Shaping a minibinder against a rifampin ADP-ribosyltransferase

The target, NAD(+)--rifampin ADP-ribosyltransferase from Staphylococcus equorum: MNNGRTKRSVGSRTIFHGTKVELQIGDLLQTQRISNYQNRKMNHIYFTGALDTAKWGAELAAALADEPAQEHIYIIEPMGAFENDPNVTDKKFPGNPTRSYRSTEPLRIVAKLATWERHSNDDIEQMLKGLEQLRKDGLDIIED

The starting binder, a 79-residue minibinder: QEQPVIELSPEDRRILKAFKALYPGFDIKKVLQIKDENALRKILKAIRYAVAPFFSALKMALRGLDADDDDDEDKKKKQ

The two are predicted to dock like this:
């Protein structure tokens, strides 16, 4: 084992990725160079140390999908450098209180949460209404 | 047209408007009428903290929507 490279320990700093995509342990989740979603290009992969935020990520992905999809939460290991997400963390505050991260390097799937408590259908519906209102207001701007 | 007692940066104005969209029961005028700069900083910090997880989750979700689109090894042959 090569110990010259710093890796984040899953047990001491658990980080999550929530998605609708079925993945296997050991899979690499990589950035997309070209995306057909709303003509959106994503140069980073996003992840979080906050389980609740990962739940929303999985739930939004499934709710926005064109076909029925299952929600998954994975524990991940970044394969390279990563940073606080500068667009949703507060450069005006010390630290990263939302534990929001991004990377241009792949994420390795380490584990899958077998069970987790979903937000209620009412909460998800209200969040989707909020997204629609952001679209109407021109505030659904994704900074990547 | 409501004007804030303490001028808000363009970024703070956007975040406040986004917060109202996500949480429509919130009375945005209470922020606009704050006269104490320390109280304003605290409420704006709380608002950014409430909004940030949503956008973090949305960016995760967008990647999931794109996970099955990259099927174009054929694009390399065109170059």
């Amino acid at each position: 084992m090569n110990n010259g490279r710093t890796k984040r320990s899953v047990g001491s700093r658990t980080i999550f990725h929530g998605t609708k995509v079925e993945l296997q342990i050991g899979d690499l989740l990589q950035t997309q160079r070209i995306s057909n979603y709303q003509n959106r290009k994503m140069n980073h992969i996003y992840f979080t140390g906050a389980l609740d935020t990962a739940k929303w990520g999985a739930e939004l992905a499934a709710a926005l999908a064109d076909e029925p999809a299952q929600e998954h939460i994975y524990i991940i290991e970044p394969m390279g450098a990563f940073e606080n997400d500068p667009n949703v963390t507060d450069k005006k505050f010390p630290g990263n209180p939302t534990r929001s991260y991004r990377s241009t390097e792949p994420l390795r799937i380490v584990a899958k949460l077998a069970t987790w408590e979903r937000h209620s259908n009412d909460d998800i519906e209200q969040m989707l209404k909020g997204l629609e209102q952001l679209r109407k207001d021109g505030l659904d701007i994704i900074e990547d | 047209q409501e004007q804030p007692v303490i001028e808000l940066s363009p970024e703070d104005r956007r975040i406040l408007k986004a917060f109202k969209a996500l949480y429509p029961g919130f009375d945005i005028k209470k922020v606009l009428q704050i006269k104490d700069e320390n109280a304003l900083r605290k409420i704006l910090k709380a608002i950014r903290y409430a909004v940030a997880p949503f956008f973090s989750a949305l960016k995760m979700a967008l990647r999931g929507l794109d996970a099955d689109d990259d099927d174009d090894e054929d694009k390399k042959k065109k170059q």

The binder's third helix lies across a site that includes the target's strand residues His17 and Tyr46, its helical residues Trp56, Leu60, Met127, Leu131 and Leu134, and loops bearing Asp85, Phe93 and Ile142. The binder's first helix meets the target around Leu134 and Leu139. Every structure and outcome here is predicted by computation, and none is measured. Each mutant is built on the best design so far and compared with it.

1. What happens with F55M in the third helix and D70Q in the tail? The mutant ranks lower. The binder's Phe55 only brushes the target's Val88, Leu134, Leu139 and Ile141, and methionine sits just as loosely. Gln70 finds the target's Ile34, but the binder's Ser56 loses its hydrogen bond to the target's Ser100, and the binder's Lys59 loses packing. Those indirect losses may explain the drop.

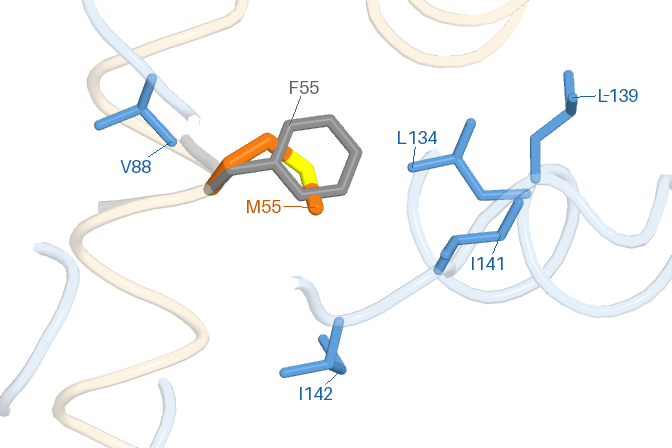
F55M near the target's Val88, Leu134 and Ile141, with the old side chain gray, the new one orange and target residues blue. Dashes in these pictures mark polar contacts in a single prediction; the text counts only contacts that most of the models share.

2. How does the design fare with Y49L in the third helix and D66S just beyond it? It ranks higher, and both mutations are carried forward. The binder's Tyr49 rests on the target's Pro97, while leucine also reaches Phe93, a plausible fit for a branched hydrocarbon. Ser66 gives up the aspartate's hydrogen bonds to the target's Gln32 and Ser35, so those bonds appear dispensable. Neither mutation can take the credit alone.

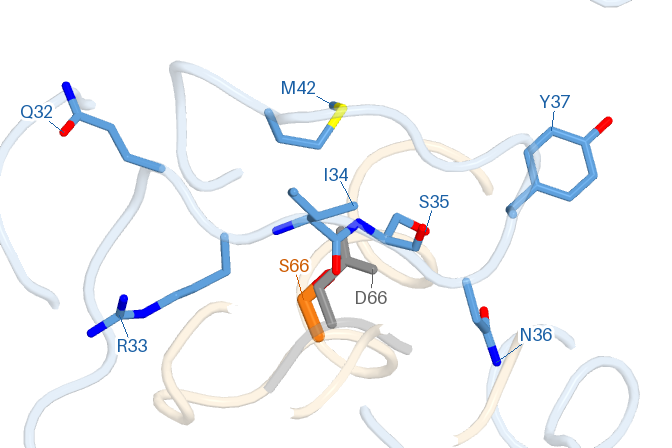
D66S beside the target's Gln32, Arg33, Ile34 and Ser35.

3. Suppose we make K59A in the third helix and restore the loop aspartate with S66D? The pair ranks lower. The binder's Lys59 lies against the target's Met42, Tyr46 and Ile142, forms a salt bridge with Asp85 and hydrogen-bonds to the backbone of Glu143. Alanine keeps some packing but can make neither polar link, a likely cost. The binder's Asp66 does not recover its earlier hydrogen bonds.

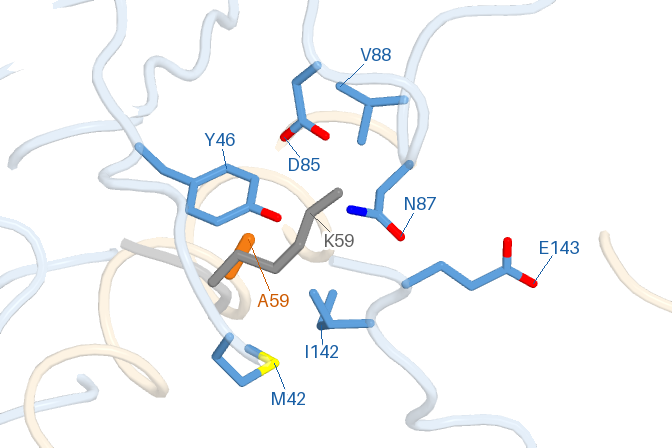
K59A among the target's Met42, Tyr46, Asp85, Ile142 and Glu143.

4. What about Y23H, in the loop after the first helix, with L65A at the end of the third? The ranking is about the same, so neither is kept. Binder position 23 only grazes the target with either ring. The binder's Leu65 packs against the target's Lys20, Ala61, Leu64 and Ala65, whereas alanine makes no lasting contact and the pose shifts. That packing seems less necessary than it looks.

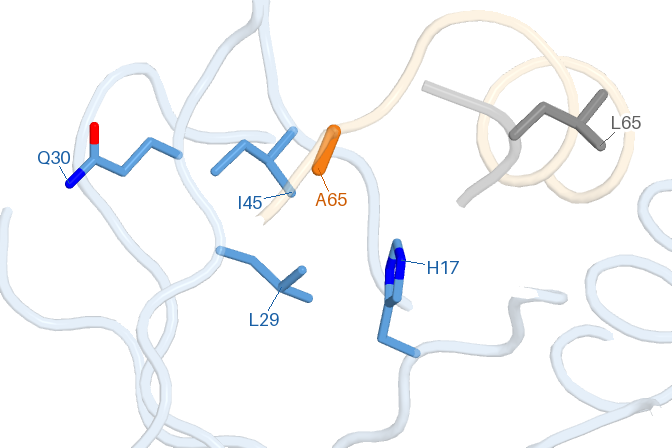
L65A, with the old binder laid onto the new pose, near the target's His17, Leu29, Gln30 and Ile45.

5. Where do R14W in the first helix and F55Y in the third leave us? They leave us with a mutant that ranks lower. Trp14 extends the arginine's contact with the target's Leu139 to Lys92 and Phe93. Tyr55 packs on the target's Leu134 and hydrogen-bonds to the backbone of Leu139. However, the pose shifts and the binder's Lys17, Pro24 and Leu49 lose contacts, so these local gains may come at the expense of the wider fit.

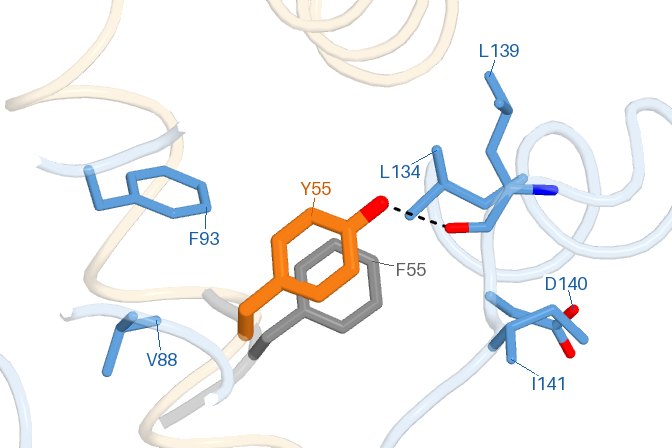
F55Y near the target's Val88, Leu134, Leu139 and Ile141.

6. What do two aromatic rings in the third helix, K59Y and L65F, do? This mutant ranks far lower. Tyr59 packs against the target's Tyr46, Asn87 and Ile142, but the lysine's salt bridge and backbone hydrogen bond are gone. Of the leucine's partners on the target, Phe65 keeps only Leu64, and the pose shifts. Both replacements of the binder's Lys59 accompany a drop, which suggests that its charge matters.

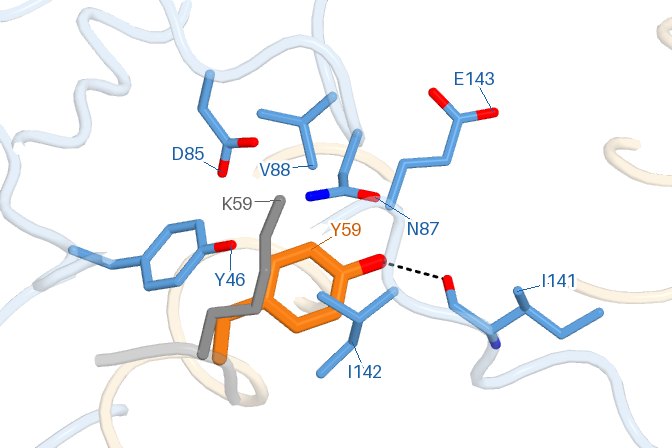
K59Y among the target's Tyr46, Asp85, Asn87, Ile142 and Glu143.

7. And if the same helix takes A61G and L65R? The result ranks far lower. The binder's Ala61 nestles against the target's Gly57, Leu60 and Ala61, while glycine holds no contact and generally makes a helix less stable. Arg65 merely skims the target's Leu64. The pose shifts, bringing the binder's Glu11 and Asp12 near the like charge of the target's Asp90. Either mutation could be responsible.

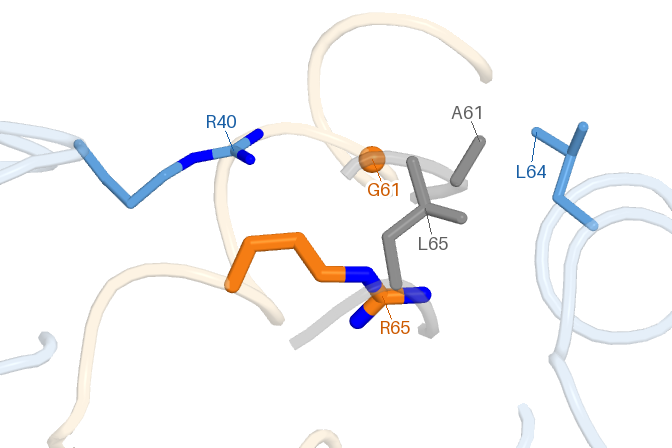
L65R and A61G, with the old binder laid onto the new pose, near the target's Arg40 and Leu64.

8. How does R14M in the first helix combine with R63E in the third? Together they rank far lower. Met14 packs on the target's Leu139 just as arginine does. The binder's Arg63 donates a hydrogen bond to the backbone of the target's Gln30 and rests on Ile45, but glutamate cannot donate that bond and hardly reaches the surface. The binder's Met60 also loses the target's Phe47 and Thr48. The charge reversal is the likelier cause.

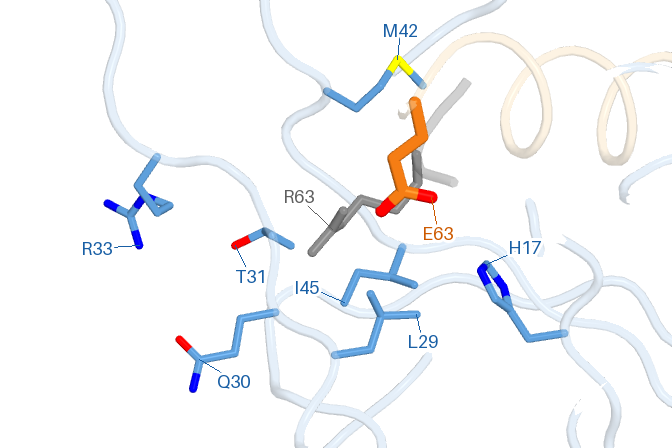
R63E near the target's His17, Leu29, Gln30 and Ile45.

9. What follows from two asparagines, L58N in the third helix and S66N in the loop after it? The mutant ranks far lower, and the prediction cannot place it on the target with confidence. In the best design so far, the binder's Leu58 sits against the target's Leu131 and Ile142, while Ser66 is peripheral. A polar amide probably suits those greasy partners poorly, though there are no reliable new contacts to check.

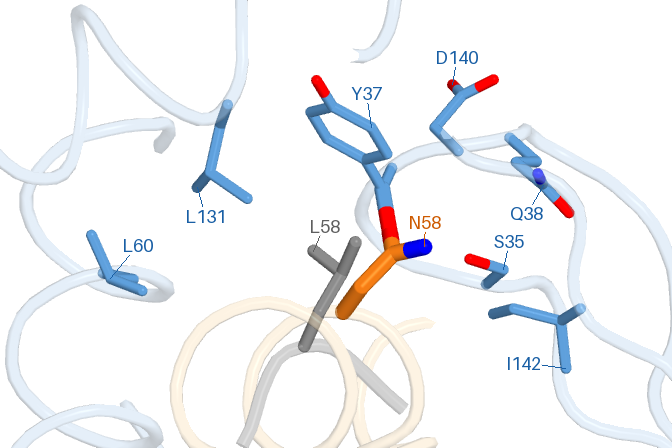
L58N with the target's Tyr37, Leu60, Leu131 and Ile142.

10. What is the effect of L49A in the third helix and D68N in the tail? The design ranks far lower. Binder position 68 has no stable contact in either form. Alanine at 49 loses the leucine's hold on the target's Phe93 and Pro97 and only just reaches Thr98. This patch seems to need a longer hydrophobic side chain.

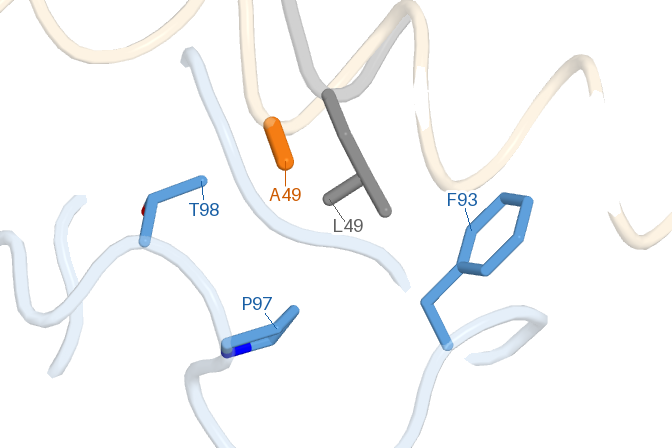
L49A beside the target's Phe93, Pro97 and Thr98.

11. Suppose two arginines of the third helix become leucine, R48L and R63L? This version ranks lower. Leu48 keeps the contact with the target's Phe93 and adds Lys92, although the binder's neighboring Leu49 loses Phe93. Leu63 still packs on the target's Ile45 but cannot hydrogen-bond to Gln30. As with glutamate, the missing donor at binder position 63 may be what hurts.

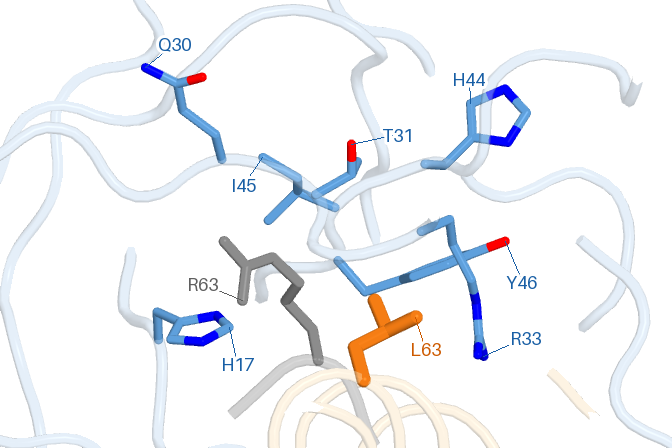
R63L near the target's Gln30, His44 and Ile45.

12. What comes of R48Y and P53T, both in the third helix? The mutant ranks higher and becomes the best design so far. Where the binder's Arg48 meets only the target's Phe93, the broad tyrosine ring also covers Val88 and Lys92. At binder position 53, threonine trades proline's contact with the target's Thr98 for one with the target's Thr53. The binder's Ile15 and Ala52 also gain packing along the target's loop from Asn87 to Thr89. Better coverage of that loop and the removal of a proline from a helix may both help.

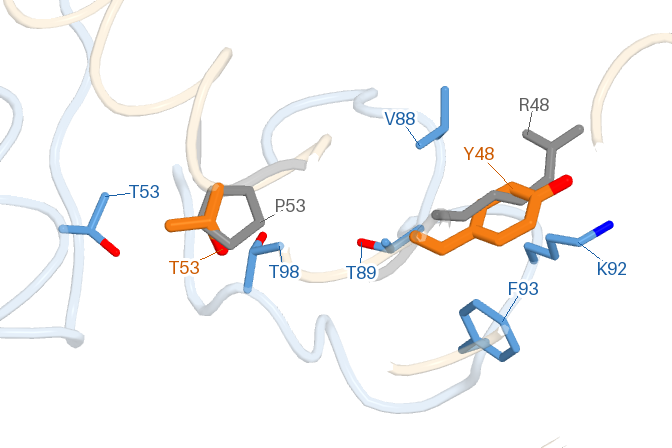
R48Y and P53T with the target's Thr53, Val88, Lys92, Phe93 and Thr98.

13. How do K17Y in the first helix and L58E in the third compare? They rank far lower. The binder's Lys17 lies on the target's Asp137 and Leu139, whereas tyrosine scarcely meets Leu139. Glu58 keeps the target's Leu131, loses Ile142 and brings a negative charge close to Asp140. Taken with the asparagine mutant, this points to a need for a nonpolar side chain at binder position 58.

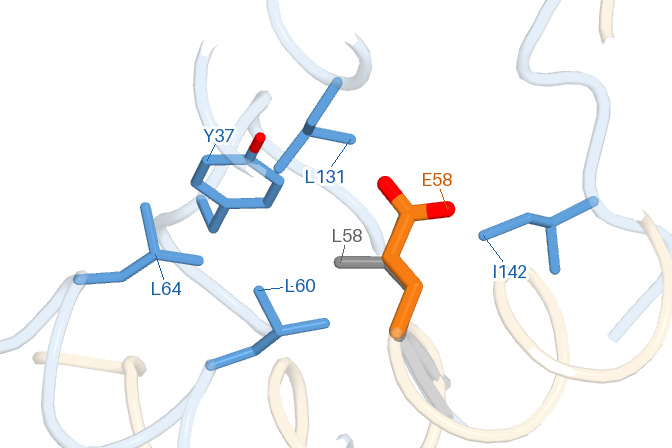
L58E among the target's Tyr37, Leu60, Leu131 and Ile142.

14. What changes with A57V in the third helix and K75L in the tail? The ranking holds about level, and neither is kept. Valine extends the alanine's contact with the target's Trp56 to the target's Thr53 and Leu60, while the binder's own Thr53 loses its contact. Binder position 75 stays clear of the target. There seems to be room for valine, but no clear benefit.

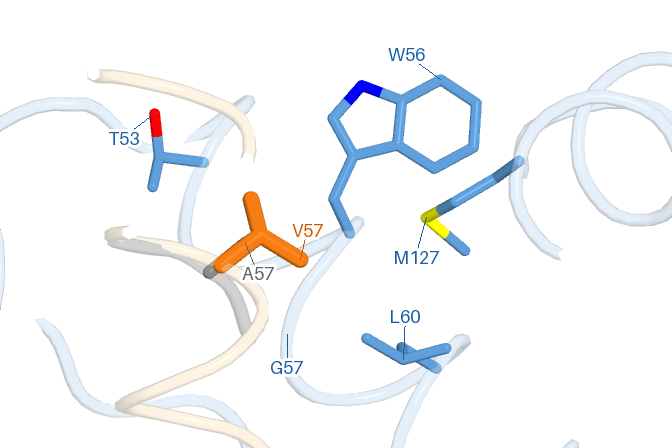
A57V beside the target's Thr53, Trp56 and Leu60.

15. What about E11D in the first helix with F54Y in the third? This pair ranks lower. Asp11 keeps the glutamate's salt bridge to the target's Lys92. The binder's Phe54 packs against the target's Met127, Leu131 and Leu134. Tyrosine hydrogen-bonds to the backbone of Met127 and reaches Leu60, but loses Leu131 and Leu134. Its hydroxyl may pull the ring out of a better hydrophobic seat.

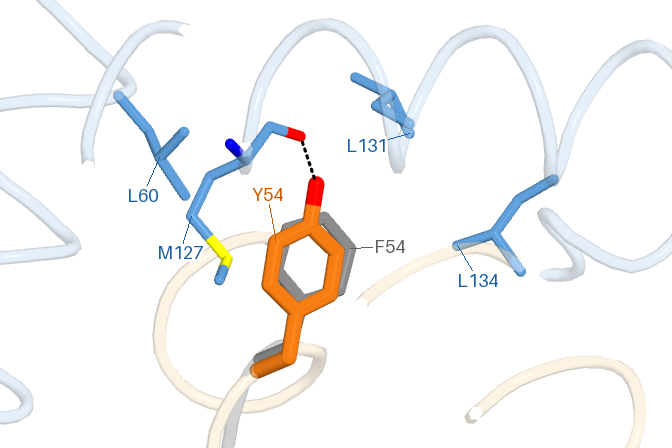
F54Y among the target's Leu60, Met127, Leu131 and Leu134.

16. Where does a mutant with R63Q in the third helix and D72T in the tail stand? It ranks about the same and is not carried forward. Gln63 still packs on the target's Ile45 and makes a backbone hydrogen bond, now to His44 instead of Gln30. Binder position 72 makes no lasting contact either way. Set beside glutamate and leucine, this suggests that position 63 needs a hydrogen-bond donor more than a positive charge.

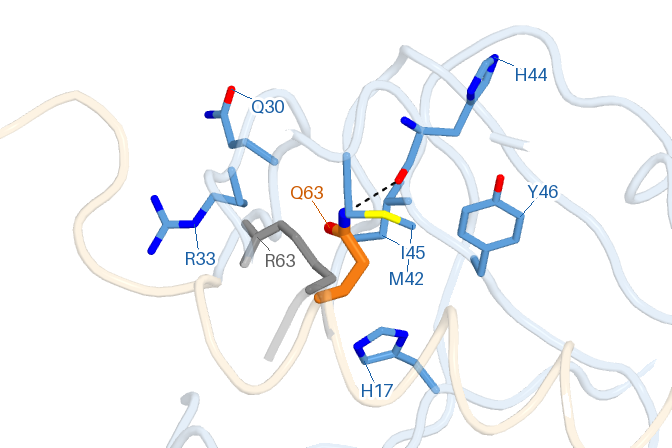
R63Q near the target's Gln30, His44 and Ile45.

17. What happens when F54Y is paired with A18G in the first helix? The mutant ranks lower. Alanine and glycine at binder position 18 both just graze the target's Leu134 and Leu139. Tyr54 again bonds to the backbone of the target's Met127, this time keeping Leu134 but still losing Leu131. A drop with each of two different partners makes the tyrosine the likely cause.

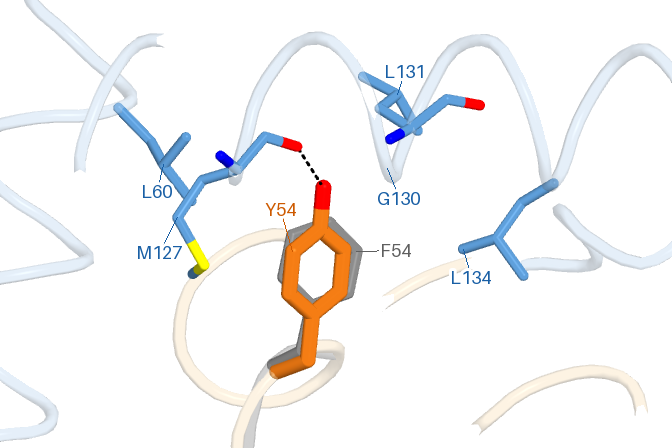
F54Y with the target's Met127, Gly130, Leu131 and Leu134.

18. And E11D in the first helix with A67P in the tail? The ranking is essentially unchanged, so neither is kept. Here the shorter Asp11 loses the salt bridge to the target's Lys92, and Pro67 gives up the alanine's faint contact with the target's Val21 and Arg33. That salt bridge appears to matter little, which further implicates F54Y in mutant 15.

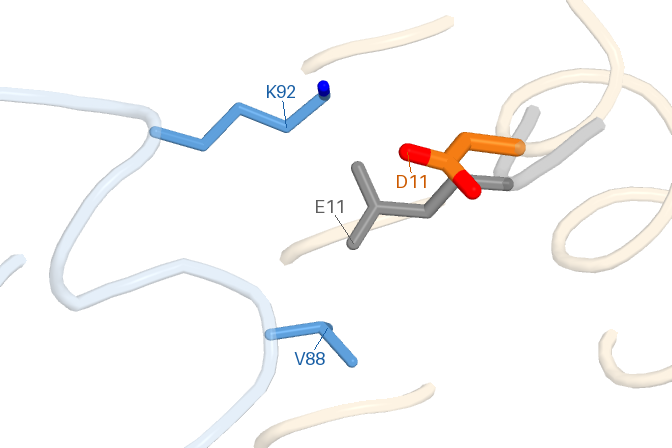
E11D near the target's Val88 and Lys92.

The best design overall is mutant 12, which carries R48Y, Y49L, P53T and D66S. It ranks far higher than the starting binder, and its interface is predicted with confidence.

Its sequence: QEQPVIELSPEDRRILKAFKALYPGFDIKKVLQIKDENALRKILKAIYLAVATFFSALKMALRGLSADDDDDEDKKKKQ

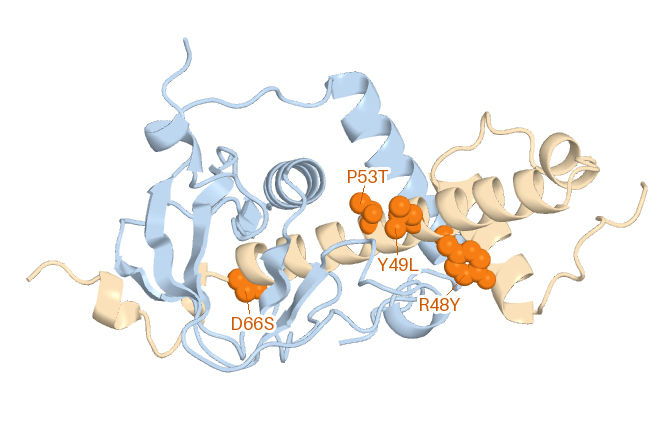
The final complex, with the target pale blue, the binder pale orange and the side chains that differ from the start as orange spheres.

What does this target want from a binder? Since mutations come in pairs, each preference is an inference. The predictions favor a third helix with a hydrophobic face: Phe54 against the target's Met127, Leu131 and Leu134, Leu58 against Leu131 and Ile142, and a small Ala61 against the helix bearing Gly57. The binder's Met60, never varied, sits among the target's His17, Tyr46 and Phe47. Earlier in the helix, they favor Tyr48 and Leu49 to cover the target's loop from Val88 to Thr98, together with threonine at 53.

The favored polar anchors are the binder's Lys59, paired with the target's Asp85, and a donor such as arginine or glutamine at 63 for the target's backbone. The predictions disfavor polar side chains at binder position 58, tyrosine at 54, methionine or tyrosine at 55, alanine at 49, loss of the lysine at 59, and glutamate or leucine at 63. Glycine at 61 and phenylalanine or arginine at 65 are also suspect, while changes in the tail show no clear benefit.